Biochemist: A lone phenylalanine sits on a strand in this site, with loops and helices making up the surface around it. The target is a DUF1971 domain-containing protein from Fusobacterium, with this sequence: MFQSEQLPVNLKKIGETPIMSEKDILKEIVESHTSPKGKYGYLVIIEGTADFVWEDEPDKIYTADKHHPIVIFPERKHHVIITGPVKLKVEFYSDNIEFLSPDIEASASEVTAEKIKEKIDKGEA

The starting design is a three-helix minibinder of 65 residues: PAEGLTPAEELRAFRAWLRAIFIMGYMYADEPGMEDKVVDMIMNLIKRYPRAGRRFLRRVYRMLQ

Backbone model:
Amino acid sequence: MFQSEQLPVNLKKIGETPIMSEKDILKEIVESHTSPKGKYGYLVIIEGTADFVWEDEPDKIYTADKHHPIVIFPERKHHVIITGPVKLKVEFYSDNIEFLSPDIEASASEVTAEKIKEKIDKGEA
Amino acid sequence: PAEGLTPAEELRAFRAWLRAIFIMGYMYADEPGMEDKVVDMIMNLIKRYPRAGRRFLRRVYRMLQ
């Protein structure tokens, strides 16, 4: 079935993934997730189709396609199912203003540097 | 695909994915193990885009000095 929901109009877009295909999709995109209050996902299909399931309604399978995106409501556990050829992205929205540094390399290195160095030192690079 | 990218295109792709990974870490911060998943995603990103990844690693080591 298709979802008939729309994103609330008061949300602010805080970011998005690059476009992914069935061949290079991150497993973390399709894994089971629950976003916190006020944080929404928006599954956008560029080509092909994918399925979407709310884990509290496992018998209701939503199909997403170019004309039928999926609004991913906060506080509701879900996952995405890759069923064949697809190009998709996920957009992220918040009911509050969020600040991410324009210099993402500086912010990410600051937060993850010790754990990254540990992995490099153990020969994981 | 990563093949055939210029250094500038590779850096743009690396930054775009790094931002997405960081946003996912923020969006799902309450999930068990999400901090370790973020680190693992960044490690895979470094391997996929080696020129941009080496640039990022130089920043990591400077940050720890």

Structural biologist: Every structure and binding outcome here is a computed prediction, not a measurement.

Biochemist: What do you predict E35→G/D40→E/Y61→L does to complex formation?

Structural biologist: It is predicted to leave it about the same, so the start remains our baseline. In binder helix 2, G35 gives up a marginal contact with target K115, and E40 loses the salt bridge to K119. In helix 3, L61 rests against target K117 as tyrosine does.

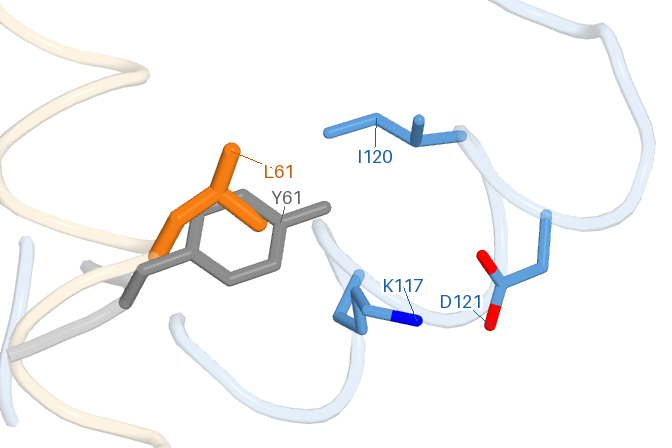
Y61→L beside target K117, I120 and D121, with the old side chain gray, the new one orange and target residues blue. Only one of the repeated predictions is pictured each time, with dashes for its possible hydrogen bonds; the description keeps to bonds found in a majority of the models.

Biochemist: Does L18→E/I23→V make it a weaker binder?

Structural biologist: Not weaker, just equivalent in the prediction, and the baseline stays. In helix 1, E18 loses leucine's contacts with target I104, E105 and A108, while the smaller V23 keeps target I14 and F92. Binder R15 also loses its salt bridge to target E105. The contacts don't explain why this is tolerated.

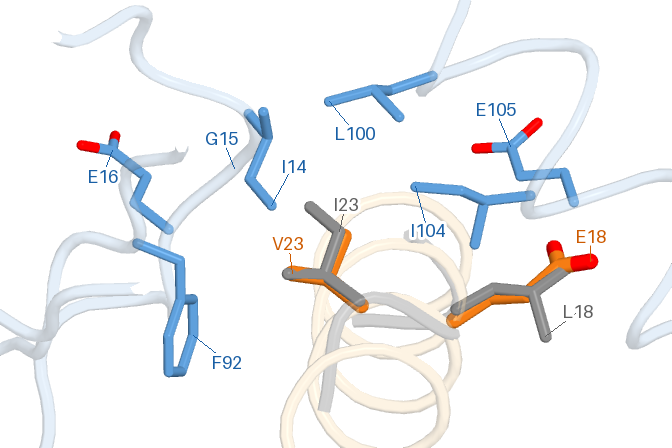
L18→E/I23→V with target I14, F92, I104 and E105.

Biochemist: Is the binder improved by F22→L/Y61→F/M63→L?

Structural biologist: Predicted binding improves, and all three mutations enter the baseline. Binder L22 keeps target I104 and A108, trading V111 for S107. On helix 3, F61 adds target I120 and L63 adds target S109. These nonpolar side chains may fit the target helix better, though none can be credited alone.

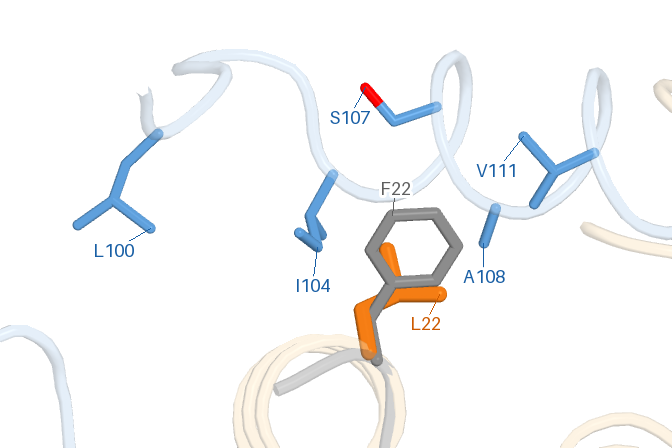
F22→L with target I104, S107, A108 and V111.

Biochemist: How should L18→Q/L63→F affect complex formation?

Structural biologist: It is predicted to be strongly disfavoured. Binder Q18 leaves target I104, E105 and A108, F63 loses target S109, and binder R55 loses its salt bridge to E105. Since glutamate at 18 is tolerated in an earlier variant, polarity there is an incomplete explanation.

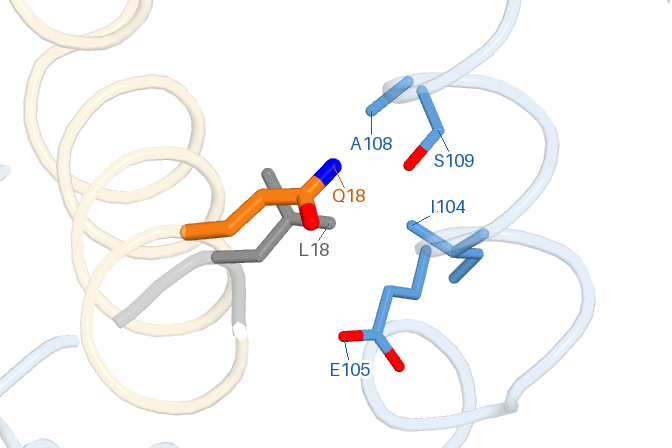
L18→Q with target I104, E105, A108 and S109.

Biochemist: Might Y28→Q/L63→N weaken binding?

Structural biologist: Yes, predicted binding is far weaker. Binder Y28 lies against the target loop at H33 and T34, which glutamine only grazes. Binder N63 hydrogen-bonds to target S109 but gives up leucine's packing on S109 and E110. Lost surface coverage at either position could be responsible.

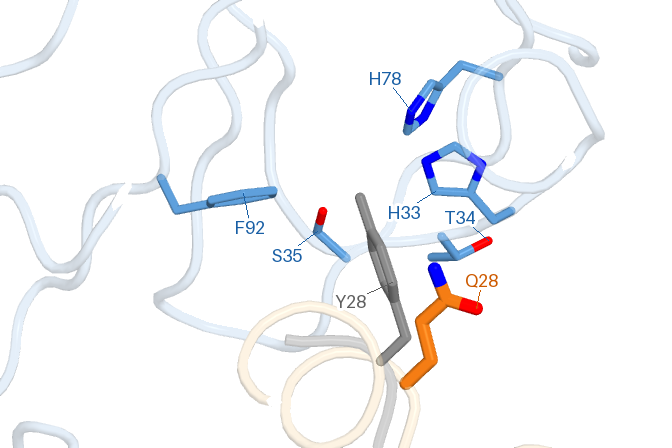
Y28→Q with target H33, T34 and S35.

Biochemist: Is E31→Q/K47→E/L63→E an improvement?

Structural biologist: It appears not; computed binding worsens sharply. In the binder's loop, Q31 loses the hydrogen bond to target H33, and in helix 2, E47 lets go of target A125. Binder E63 still packs, but brings its negative charge close to target E110, where repulsion is plausible.

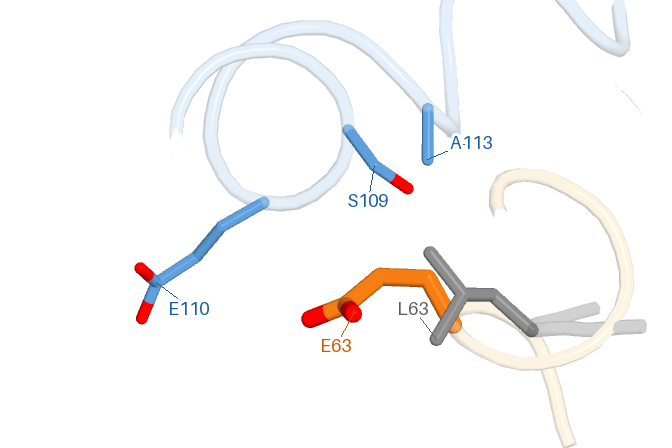
L63→E with target S109, E110 and A113.

Biochemist: What is the prediction for M24→I/R59→K?

Structural biologist: Complex formation is predicted to be disfavoured. Binder I24 only brushes target E28, I29 and F92, perhaps because the branched side chain lacks methionine's reach. Binder K59 gains a salt bridge to target E105 but loses arginine's contacts with A106 and S109.

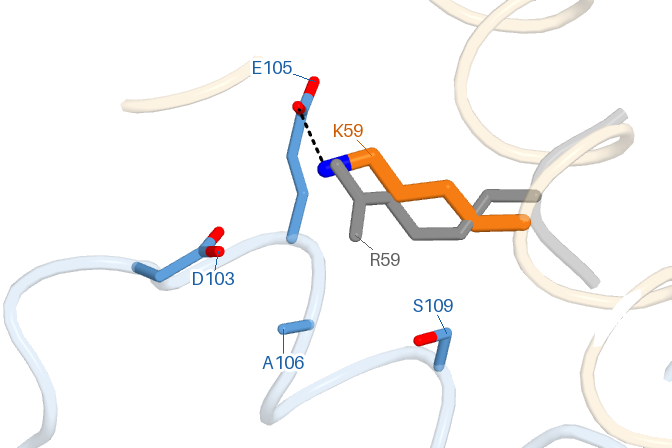
R59→K with target E105, A106 and S109.

Biochemist: Would V39→L/M41→R/M43→L give a weaker binder?

Structural biologist: Yes, weaker as modelled. Along helix 2, L39 keeps the same partners, R41 forms a salt bridge with target E28, and L43 shifts from target I116 to K119. Meanwhile binder M24 loses target I29 and F92, so lost hydrophobic packing may outweigh the new charge pair.

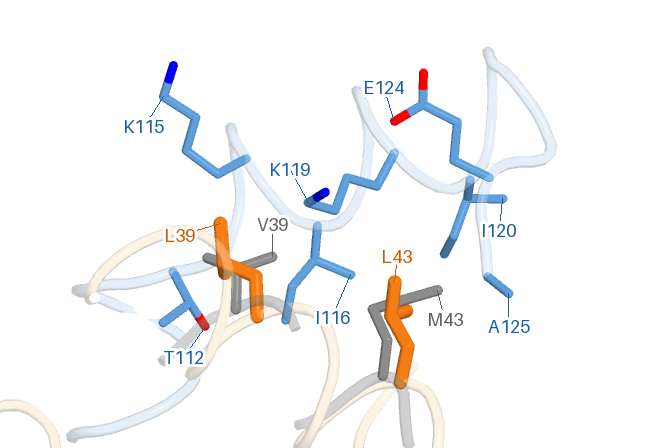
V39→L/M43→L with target T112, K115, I116 and K119.

Biochemist: Does L18→I/E31→D/V39→T improve it?

Structural biologist: Apparently not; predicted binding worsens. Binder I18 loses target E105, and T39 trades target T112 for I116. Binder D31, a carbon shorter than glutamate, seems unable to reach far enough to hydrogen-bond with target H33 and the T34 backbone.

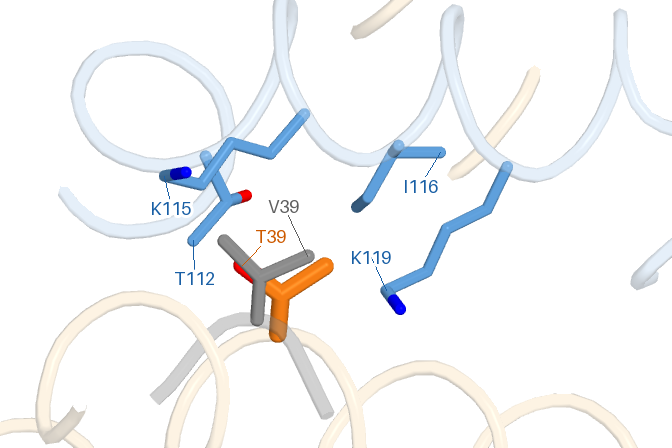
V39→T with target T112, K115, I116 and K119.

Biochemist: What does W17→Y/R48→K do to complex formation?

Structural biologist: It is predicted to be favoured, and this variant becomes the baseline. Binder Y17 keeps an aromatic ring against target P18, M20 and L26, loses T17, and adds a hydrogen bond to the D24 backbone. Binder K48 gives up arginine's salt bridge to that aspartate. Tyrosine's hydroxyl may be the benefit, but neither mutation appears alone.

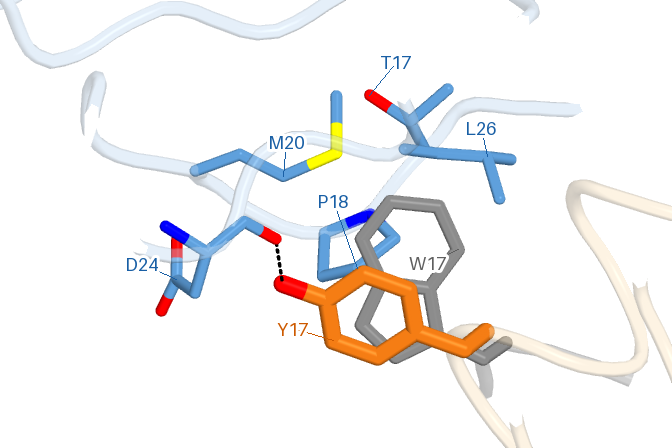
W17→Y with target P18, M20, D24 and L26.

Biochemist: I wonder whether R19→S/D30→E/N44→D weakens the binder.

Structural biologist: It is predicted to bind more strongly, in fact, so all three carry forward. Binder S19 touches target I104 as arginine does, and positions 30 and 44 make no lasting contact before or after. Binder K37 switches its salt bridge from target E31 to E28. These contacts don't clearly explain the gain.

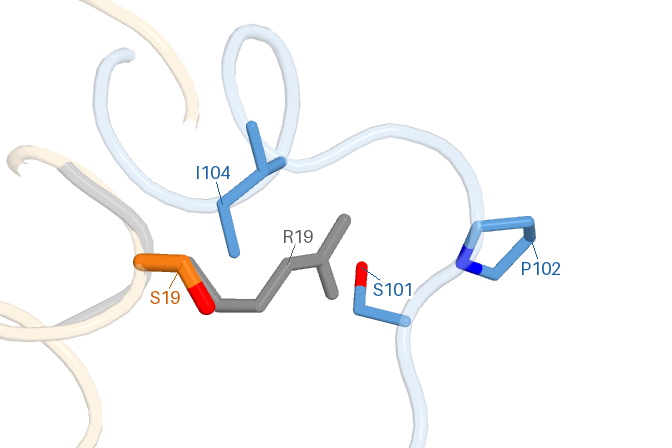
R19→S with target S101, P102 and I104.

Biochemist: Is the binder better with L22→R/I23→Q/K47→Q?

Structural biologist: It appears not; modelled binding worsens. Binder R22 leaves target I104, S107 and A108, Q23 puts an amide against target I14 and F92, and Q47 loses target A125. Polar groups at 22 and 23 probably suit these largely nonpolar surfaces poorly.

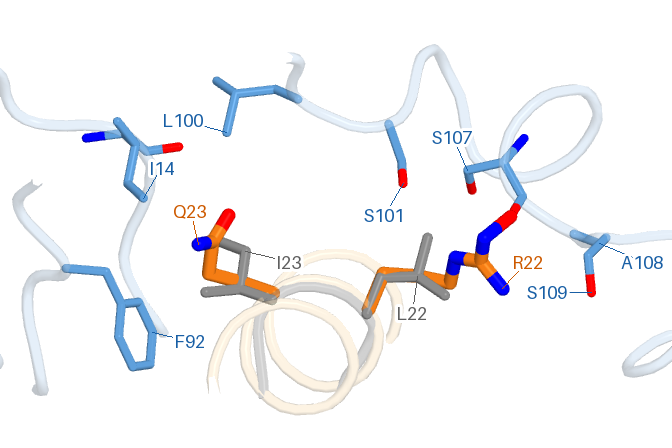
L22→R/I23→Q with target I14, F92, A108 and S109.

Biochemist: What outcome do you expect from Y17→F/I23→Y/L64→R?

Structural biologist: Complex formation is expected to be heavily disfavoured. Binder F17 keeps its packing but, lacking the hydroxyl, loses hydrogen bonding to target D24. Binder R64 abandons leucine's place on target A113, E114 and K117. The bulkier Y23 adds target I14 and L100, including a hydrogen bond to the I14 backbone, so extra contacts in one place guarantee nothing.

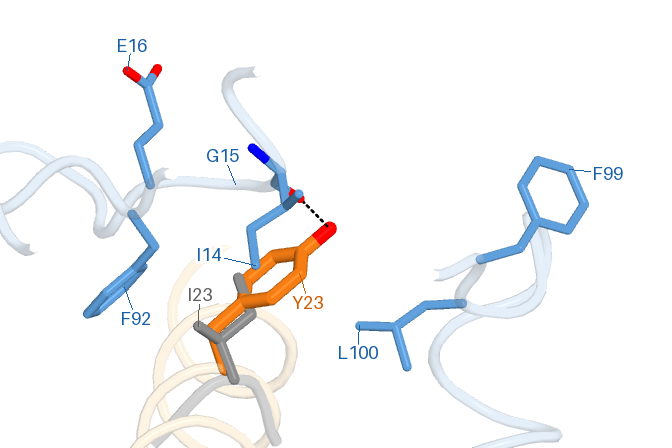
I23→Y with target I14, G15, F92 and L100.

Biochemist: Is binding weaker with F14→W/S19→A/A20→R?

Structural biologist: Yes, far weaker in the prediction, and the binder cannot be placed reliably, so its new contacts are unknown. In the baseline, binder F14 skims target E105, S19 meets target I104, and A20 sits against target T17. Arginine or tryptophan might crowd helix 1 off the surface, but that is conjecture.

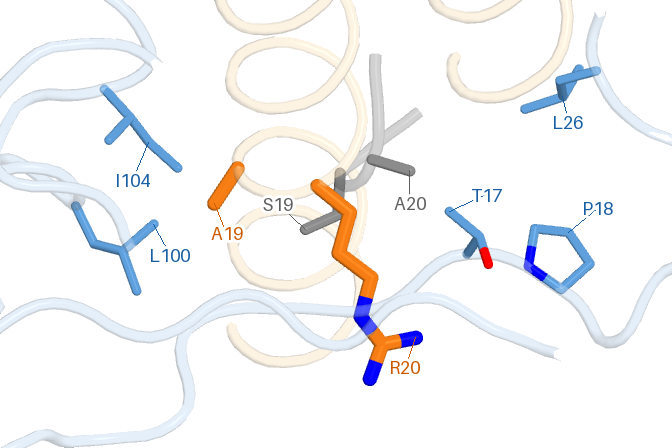
S19→A/A20→R with target T17, P18 and I104.

Biochemist: Does L18→F/M34→E/L57→F make a better binder?

Structural biologist: It seems not; predicted binding is much worse. Binder F18 loses leucine's contacts with target I104, E105 and A108, E34 loses faint contacts with target E28 and H33, and F57 moves from target I120 to I116. The whole binder shifts, possibly to accommodate the larger rings.

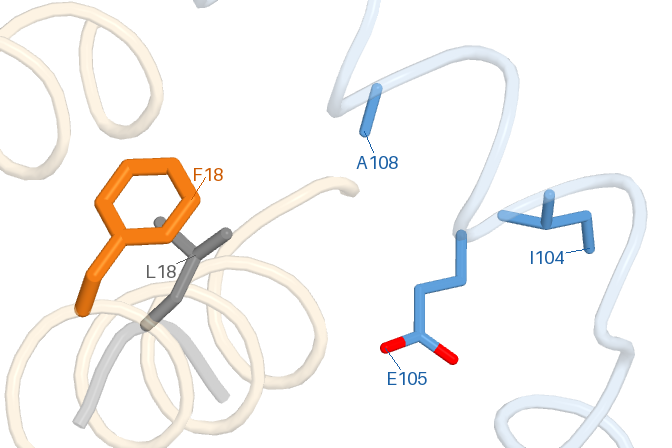
L18→F with target I104, E105 and A108.

Biochemist: How does complex formation respond to L22→N/R55→V?

Structural biologist: It is predicted to be disfavoured. Binder N22 scarcely reaches target I104 and loses S107 and A108. Binder V55 cannot replace arginine's salt bridge to target E105, and the bridge from binder R15 goes too. Lost packing and lost charge pairing may both contribute.

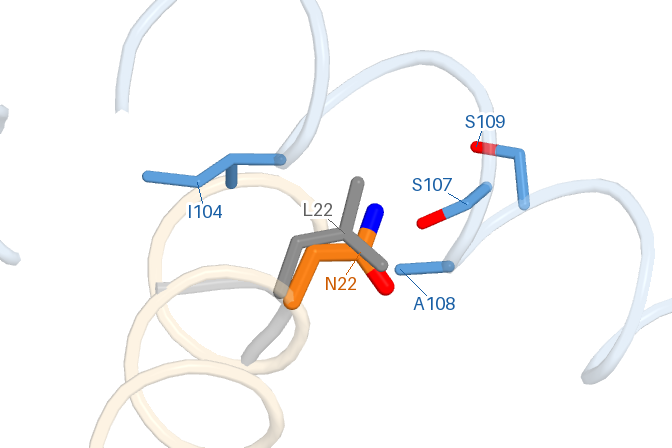
L22→N with target I104, S107 and A108.

Biochemist: Which design is best overall?

Structural biologist: The one carrying W17→Y/R19→S/F22→L/D30→E/N44→D/R48→K/Y61→F/M63→L. It is predicted to bind far better than the start, with a confidently modelled interface. Its sequence is: PAEGLTPAEELRAFRAYLSAILIMGYMYAEEPGMEDKVVDMIMDLIKKYPRAGRRFLRRVFRLLQ

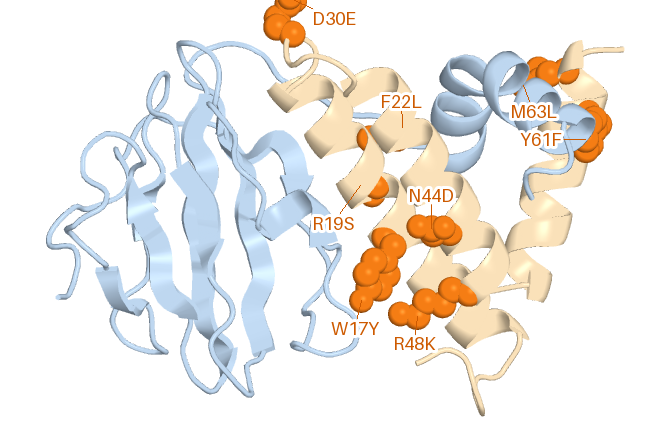
The final complex, with the target pale blue, the binder pale orange and side chains that differ from the start as orange spheres.

Biochemist: So what does this target want from a binder?

Structural biologist: The predictions favour nonpolar packing along the target helix from I104 to I120, supplied by binder L18, L22, V39, M43, F56, L57, V60, F61, L63 and L64. Binder I23 and M27 cover the site's phenylalanine, F92, while a flexible M24 reaches target L26, E28 and I29.

Around that packing, they favour tyrosine at binder 17, offering a ring to target P18, M20 and L26 and a hydroxyl to D24. An aromatic Y28 and a long, acidic E31 on the binder hold the target loop at H33 and T34. Binder R15 and R55 pair with target E105, and acids on helix 2 face target K115 and K119, although some of these bridges can go without a predicted cost.

The predictions argue against polar replacements at binder 22 and 63, especially an acid beside target E110, against shortening E31, and against added bulk at 18, 20 and 23. Because every variant combines mutations, each of these preferences remains an inference.